The binder covers one face of a helix in a DUF4376 domain-containing protein from Fusobacterium, where phenylalanines and an isoleucine lie among polar and acidic side chains, and reaches a basic patch on a neighbouring helix.

Target sequence: MTKEEKIKNDIDVFLDEGEIIENKNLIKIPKPSIYHKWIDKEWVLNLKDLKLKKREELKQIRTSKLFENITVNGDTFQVRKDDLENFWEADYMLKNGEVTETDTRNWILADNNIKTFTYSHLMNVLTEFIKRKATIFNKFTELSIKLEFSKNIEEFEAIKWQ

Starting sequence of the 84-residue minibinder: GKSVKELLDLIIFLLAQFIGDDSEDGIDMVGATAKALVDYKEEKALQKELEKVAKKVIEKIKDNPKFQSSKEGQDKVKAFYASQ

Backbone model:
Amino acid sequence: MTKEEKIKNDIDVFLDEGEIIENKNLIKIPKPSIYHKWIDKEWVLNLKDLKLKKREELKQIRTSKLFENITVNGDTFQVRKDDLENFWEADYMLKNGEVTETDTRNWILADNNIKTFTYSHLMNVLTEFIKRKATIFNKFTELSIKLEFSKNIEEFEAIKWQ
Amino acid sequence: GKSVKELLDLIIFLLAQFIGDDSEDGIDMVGATAKALVDYKEEKALQKELEKVAKKVIEKIKDNPKFQSSKEGQDKVKAFYASQ
Repeated sequence: MTKEEKIKNDIDVFLDEGEIIENKNLIKIPKPSIYHKWIDKEWVLNLKDLKLKKREELKQIRTSKLFENITVNGDTFQVRKDDLENFWEADYMLKNGEVTETDTRNWILADNNIKTFTYSHLMNVLTEFIKRKATIFNKFTELSIKLEFSKNIEEFEAIKWQ
Repeated sequence: GKSVKELLDLIIFLLAQFIGDDSEDGIDMVGATAKALVDYKEEKALQKELEKVAKKVIEKIKDNPKFQSSKEGQDKVKAFYASQ
């Protein structure tokens, strides 16, 4: 006996998502989008929750872009948290007069080659990182505003880091 | 006066650099900016509302040491008020 036949004969059935009974008929309501949830006999879109989740995803992308390698004057540097600690150490030594701008130190590049750089050049690499960070954070803020502004699924899905 | 785009760019810059994206104030000002974009369809009305949002953002950052020491930030705020 089909589910429809059971309903016609007042026999209890288990309803799948998107199914309701109306006047002893099985009605199948198609899922409007992948984002809809079946709650209390209707497809519900909670756009607010989707926005919160996407904002967190955008934050993860921001973090990934923040710590990408950086190329300055043809040399590629790692700028992960531990690498940045070394740049801040060099900045501290320079600012406290322990070294001069023309003093040099060895530095391990992203390809594991070792090169000698002046403290002035290492500070220029740090400056380029700081500029890139500002751009990345500006982009995230722009996307956050667009995300909050979005009124429907089409506008929501258009928000990408690019 | 500043265009809608120029006002948005100013607001984005000040929020991103001096307030932060996870702070209560940052979330509030993102929300206020988005609400302005939804509520005001005429360009001049939107400009005026975004100027109000910009002034609120500036008020929240004025005592922030990072903002106080930022020449770029100070210059952008001076240009904003010069255009009022």

Every structure and outcome here is computed, and none rests on a binding measurement.

At the start, Ile12, Leu15, Ala16 and Gln17 of the binder's first helix lie along the target from Ala134 to Ile145. The following loop presents Asp21 and Asp22 to the target's basic patch of Arg55, Lys59 and Arg62. In the binder's second helix, Val30, Thr33, Ala34, Leu37 and Val38 cover the target from Ser144 to Phe149. Each design is built on the running best, initially this sequence, and compared with it.

Gln17His, in the first helix, reduces predicted binding. Gln17 rests against target Ala134 and hydrogen-bonds to both its backbone and target Asn138. The histidine design cannot be placed reliably, perhaps because a rigid ring cannot reproduce the bonds of a flexible amide.

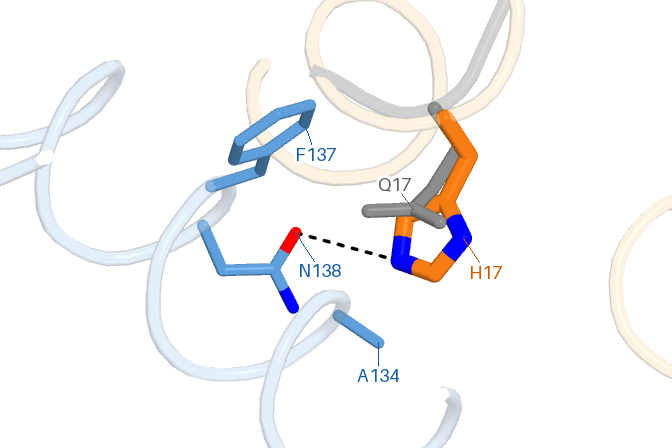
Gln17His beside target Ala134, Phe137 and Asn138, with the old side chain gray, the new one orange and target residues blue. Each close-up shows one of several predicted models, with close polar atoms joined by dashes; the text follows the consensus of the predictions, so the two can differ.

With Asp21Trp/Val38Lys, predicted affinity falls sharply. Asp21 forms a salt bridge with target Arg62, touches Phe140 and hydrogen-bonds through its backbone to Arg55, while Val38 lies against target Phe149. The new complex is too uncertain to read, and the effects of the two substitutions cannot be separated.

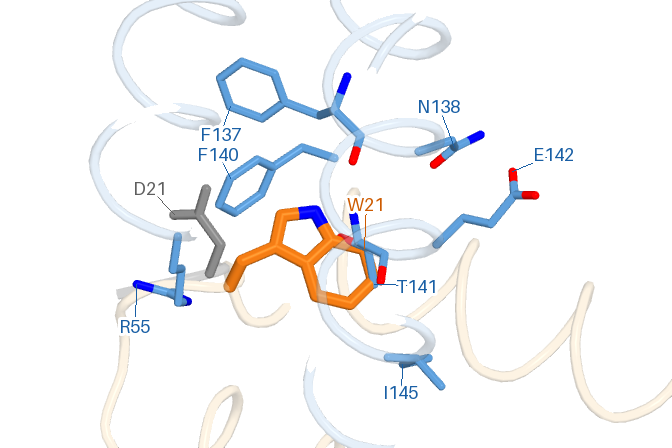
Asp21Trp, overlaid on the earlier pose, near target Arg55, Phe137 and Phe140.

Asp21Leu alone greatly reduces predicted binding. Leucine gives up the salt bridge to target Arg62, and no dependable pose emerges to show anything gained. Either the lost charge or a poor fit in the loop could be responsible.

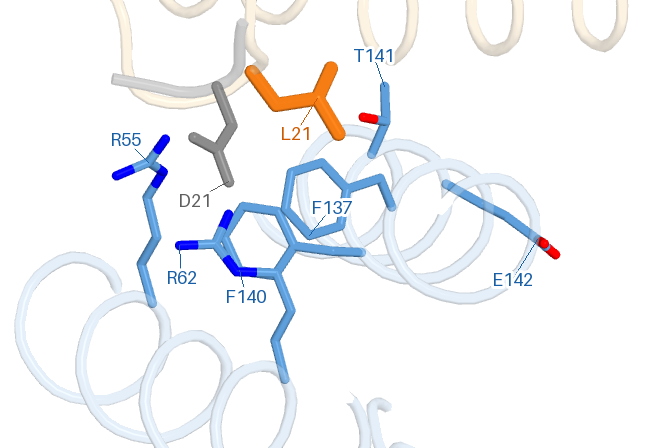
Asp21Leu, overlaid on the earlier pose, near target Arg55, Arg62 and Phe140.

In the second helix, Ala34Tyr brings a large fall in predicted affinity. The alanine methyl group sits against target Glu148 and Phe149. With tyrosine the binder's position becomes uncertain, suggesting too little room for a ring.

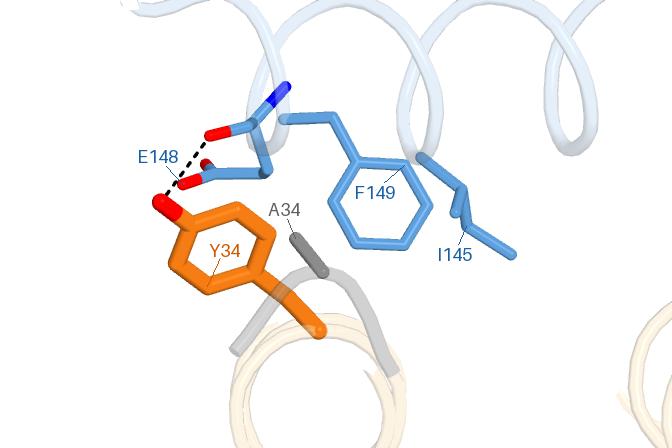
Ala34Tyr with target Ile145, Glu148 and Phe149.

Gly31Lys improves predicted binding and becomes the running best. Glycine has no consistent target contact, and lysine only grazes target Glu148; elsewhere, binder Asp22 gains a salt bridge to target Arg62. Since the direct contact is so light, the benefit may come partly from replacing a flexible glycine within the second helix.

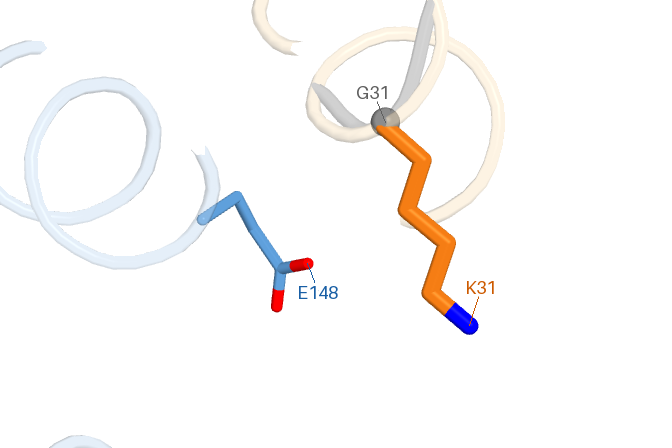
Gly31Lys beside target Glu148.

At the same position, Lys31Thr strongly reduces predicted binding. Threonine brushes target Glu148 much as lysine does, but neighbouring binder Val30 loses its contact with that glutamate. Threonine branches close to the backbone and suits helices less well, so it may disturb this turn.

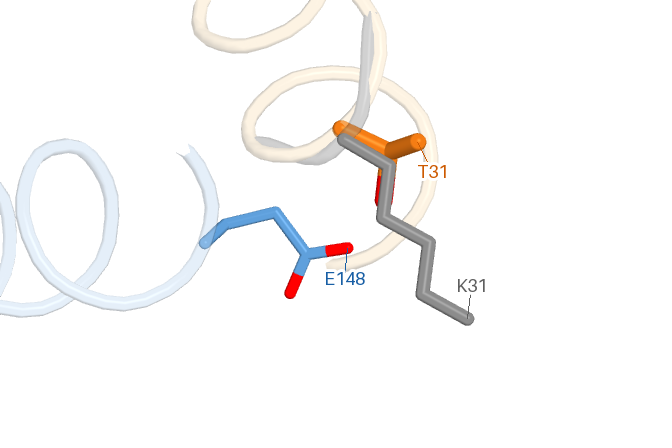
Lys31Thr beside target Glu148.

For Gln17Ile/Thr33Val, predicted affinity falls steeply. An isoleucine side chain cannot make the glutamine's hydrogen bonds to target Ala134 and Asn138, and valine removes a hydroxyl from the residue lying against target Ile145. The lost bonds are a plausible cause, but the pose is unreliable and neither substitution is tested alone.

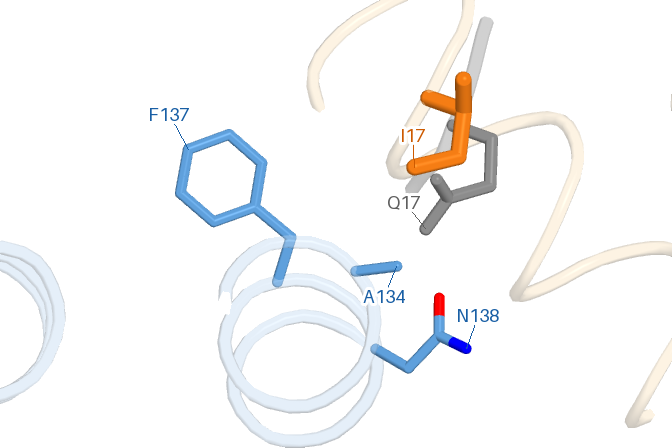
Gln17Ile with target Ala134, Phe137 and Asn138.

Ala34Gln leaves predicted binding much reduced. The close fit of alanine against target Glu148 and Phe149 gives way to a poorly defined complex. Even a flexible side chain appears too large here.

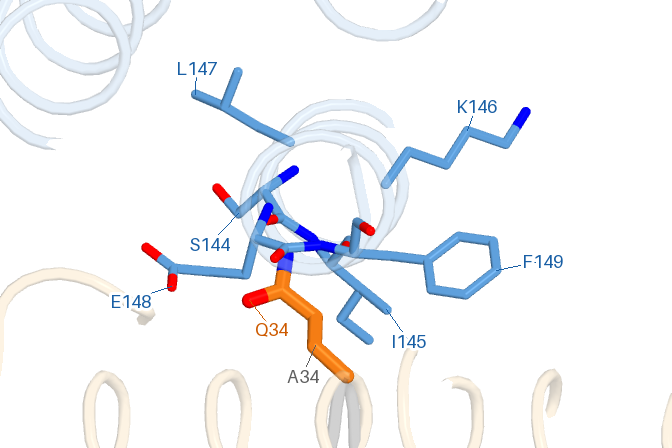
Ala34Gln, overlaid on the earlier pose, near target Ile145, Glu148 and Phe149.

Ile12Ser/Asp22Lys causes a large fall in predicted affinity. Ile12 spans target Asn138, Thr141, Glu142 and Ile145, and Asp22 now pairs with target Lys59 and Arg62. No trustworthy pose results. Serine would cover less surface and lysine would face like charges, so either could contribute.

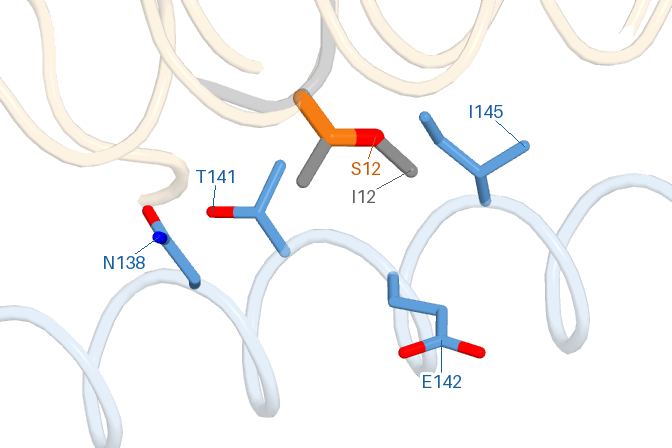
Ile12Ser, overlaid on the earlier pose, near target Asn138, Thr141, Glu142 and Ile145.

With Asp21Pro, predicted affinity rises, and proline joins Lys31 in the running best. The aspartate's salt bridge to target Arg62 goes, but proline keeps the contact with Phe140, adds Phe137 and accepts a backbone hydrogen bond from Arg55. The charge is therefore dispensable. Since leucine is also nonpolar yet fares badly, proline's compact ring and restraint of the loop are the likelier advantages.

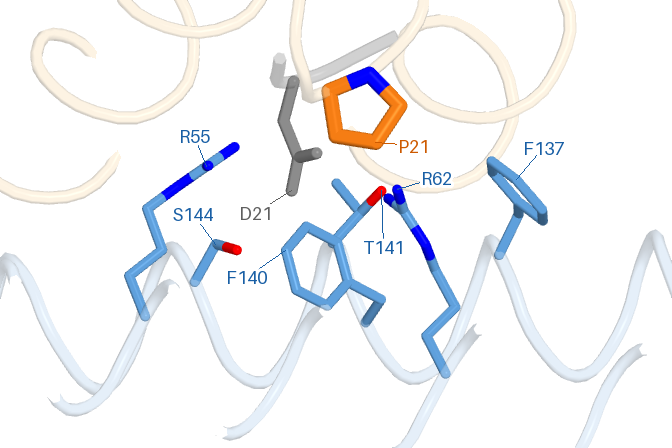
Asp21Pro with target Arg55, Arg62, Phe137 and Phe140.

One residue along, Asp22Pro greatly reduces predicted binding. In the running best, Asp22 forms salt bridges with target Arg55 and Arg62. Proline cannot make them and may also bend the loop unfavorably, though the structure is too uncertain to tell.

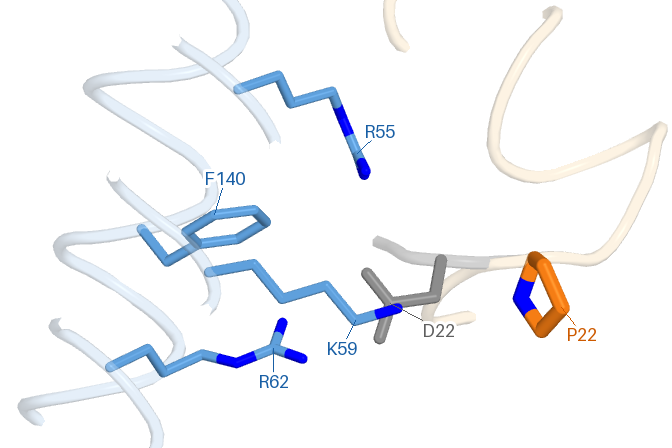
Asp22Pro, overlaid on the earlier pose, near target Arg55, Lys59 and Arg62.

Under Ile12Pro/Gln17Met, predicted affinity falls far below that of the running best. Proline keeps the isoleucine's contacts except target Asn138, and methionine still touches target Ala134 but makes neither of the glutamine's hydrogen bonds. Binder Phe13 gains a backbone hydrogen bond to target Asn138, while binder Asp9 comes close to the like-charged target Glu142. Lost bonds, repulsion and a proline within a helix may all play a part.

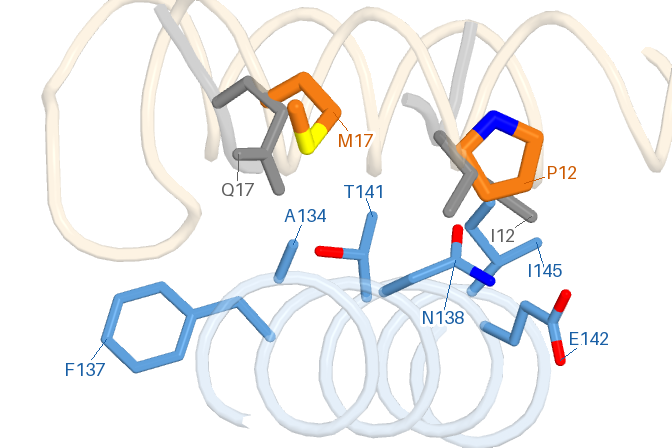
Ile12Pro/Gln17Met with target Ala134, Asn138, Glu142 and Ile145.

Lys31Glu leaves predicted binding essentially unchanged, so lysine stays. Lys31 by now rests against target Glu148, and glutamate does the same despite the like charge. This argues against charge pairing as the source of lysine's benefit. A long, helix-friendly side chain, which neither glycine nor threonine offers, better fits all four residues tried.

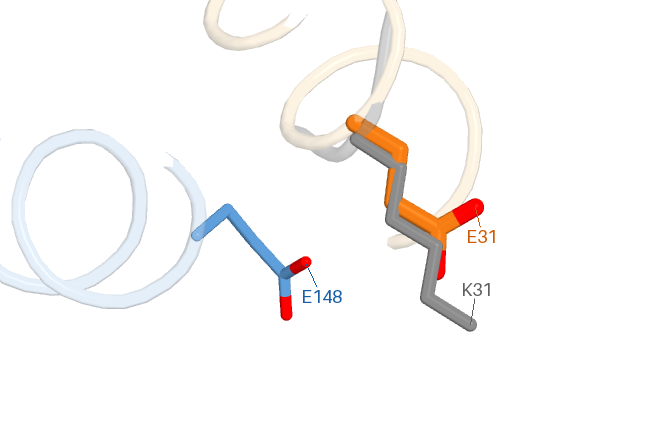
Lys31Glu beside target Glu148.

Asp22Trp sharply reduces predicted binding. Tryptophan trades the salt bridges to target Arg55 and Arg62 for packing against Arg55, Phe140 and Ser144, with a hydrogen bond to Ser144. Binder Pro21 picks up target Thr141 and Ser144 but loses Phe137 and its bond to Arg55, and binder Val30 loses target Ser144. The new packing apparently cannot repay the lost charge pairs and rearranged contacts.

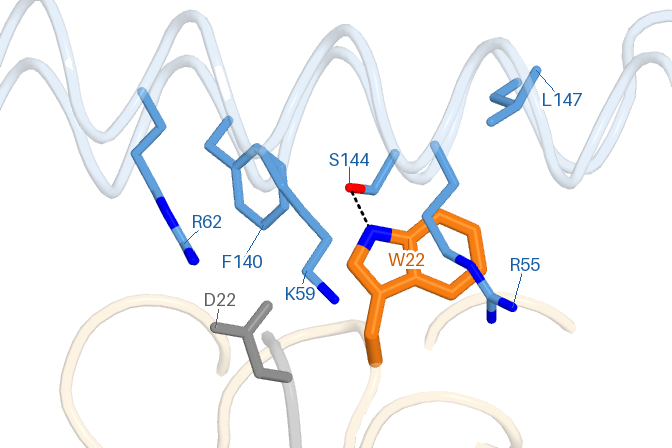
Asp22Trp with target Arg55, Arg62, Phe140 and Ser144.

Val30Ile/Val38Ser improves predicted binding, and both substitutions pass into the running best. Ile30 meets target Ser144 and Ile145 as valine does, and Ser38 keeps the contact with target Phe149. The larger isoleucine may fill its site better, but the unchanged partners do not explain the gain, and neither substitution can be credited alone.

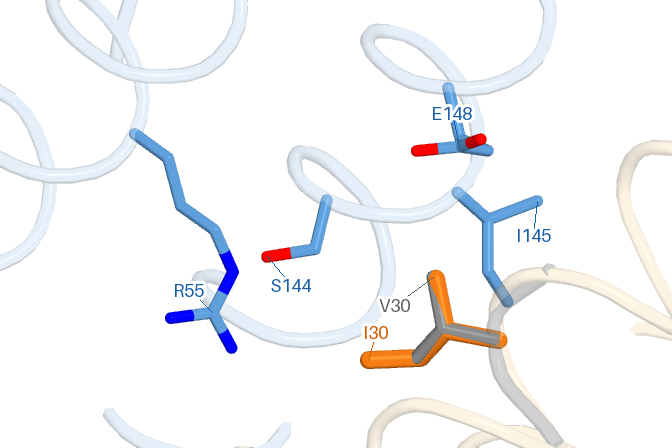
Val30Ile with target Ser144, Ile145 and Glu148.

With Asp22Glu/Lys41Thr, predicted affinity falls substantially. Glutamate pairs with target Lys59 and Arg62 in place of Arg55 and Arg62. Binder Pro21 loses target Phe137, while binder Ile30 gains target Glu148. Thr41, in a loop, makes no lasting contact and removes a positive charge near target Lys151. That ought to relieve repulsion, which casts suspicion on the longer acid, although the pair does not isolate it.

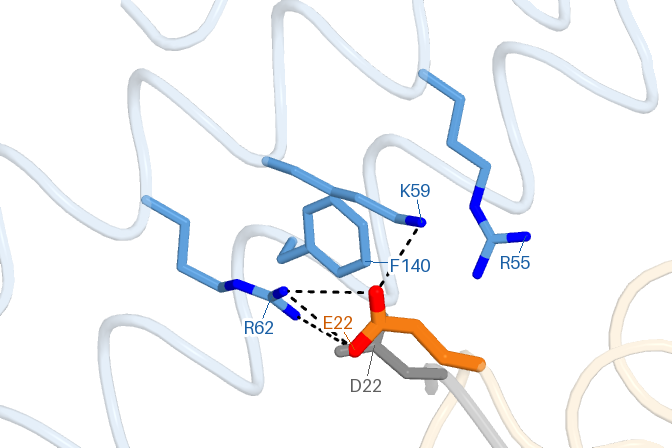
Asp22Glu with target Arg55, Lys59 and Arg62.

Ala34Asn reduces predicted binding by a wide margin. Asparagine still touches target Glu148 and Phe149, but binder Lys31 loses the former and binder Ser38 the latter. The extra bulk probably holds the second helix away, consistent with the tyrosine and glutamine results.

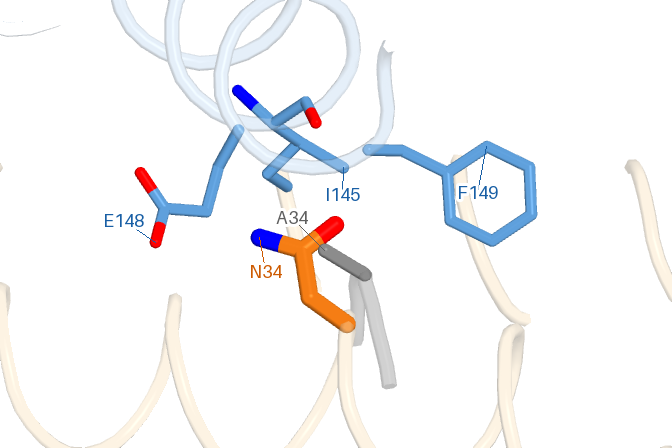
Ala34Asn with target Ile145, Glu148 and Phe149.

The best design overall carries Asp21Pro/Val30Ile/Gly31Lys/Val38Ser. Its predicted binding is greatly improved over the start, and its interface is modelled with confidence.

Its sequence: GKSVKELLDLIIFLLAQFIGPDSEDGIDMIKATAKALSDYKEEKALQKELEKVAKKVIEKIKDNPKFQSSKEGQDKVKAFYASQ

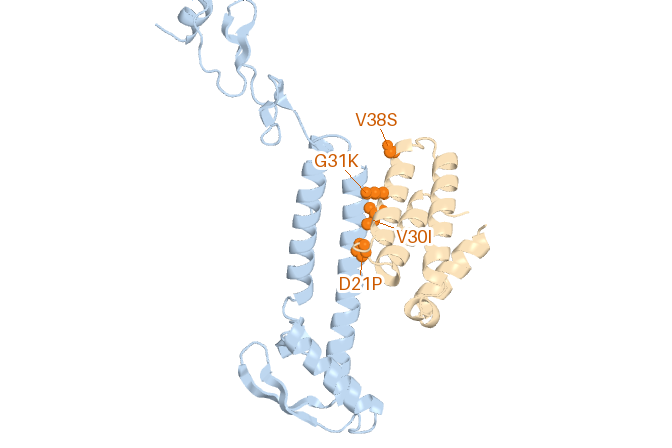
The whole final complex, with the target pale blue, the binder pale orange and the side chains that differ from the start as orange spheres.

Against this target, the predictions favor two closely seated helices with a compact, acidic loop between them. In the binder's first helix, they favor hydrophobic Ile12 across target Asn138 to Ile145, and the Gln17 amide bonded to target Ala134 and Asn138, though Ile12 is only ever replaced alongside another residue. In the loop, they favor proline at 21 against target Phe137 and Phe140, and aspartate at 22 paired with target Arg55 and Arg62.

In the second helix, the predictions favor a small alanine at 34 against target Glu148 and Phe149, a long helix-friendly residue of either charge at 31, and Ile30 together with Ser38. Binder Leu15, Ala16, Thr33 and Leu37 complete the packing but are not tested individually. The changes to avoid, by these predictions, are added bulk at 34, glycine or threonine at 31, leucine at 21, and giving up the aspartate at 22 or the glutamine's hydrogen bonds at 17.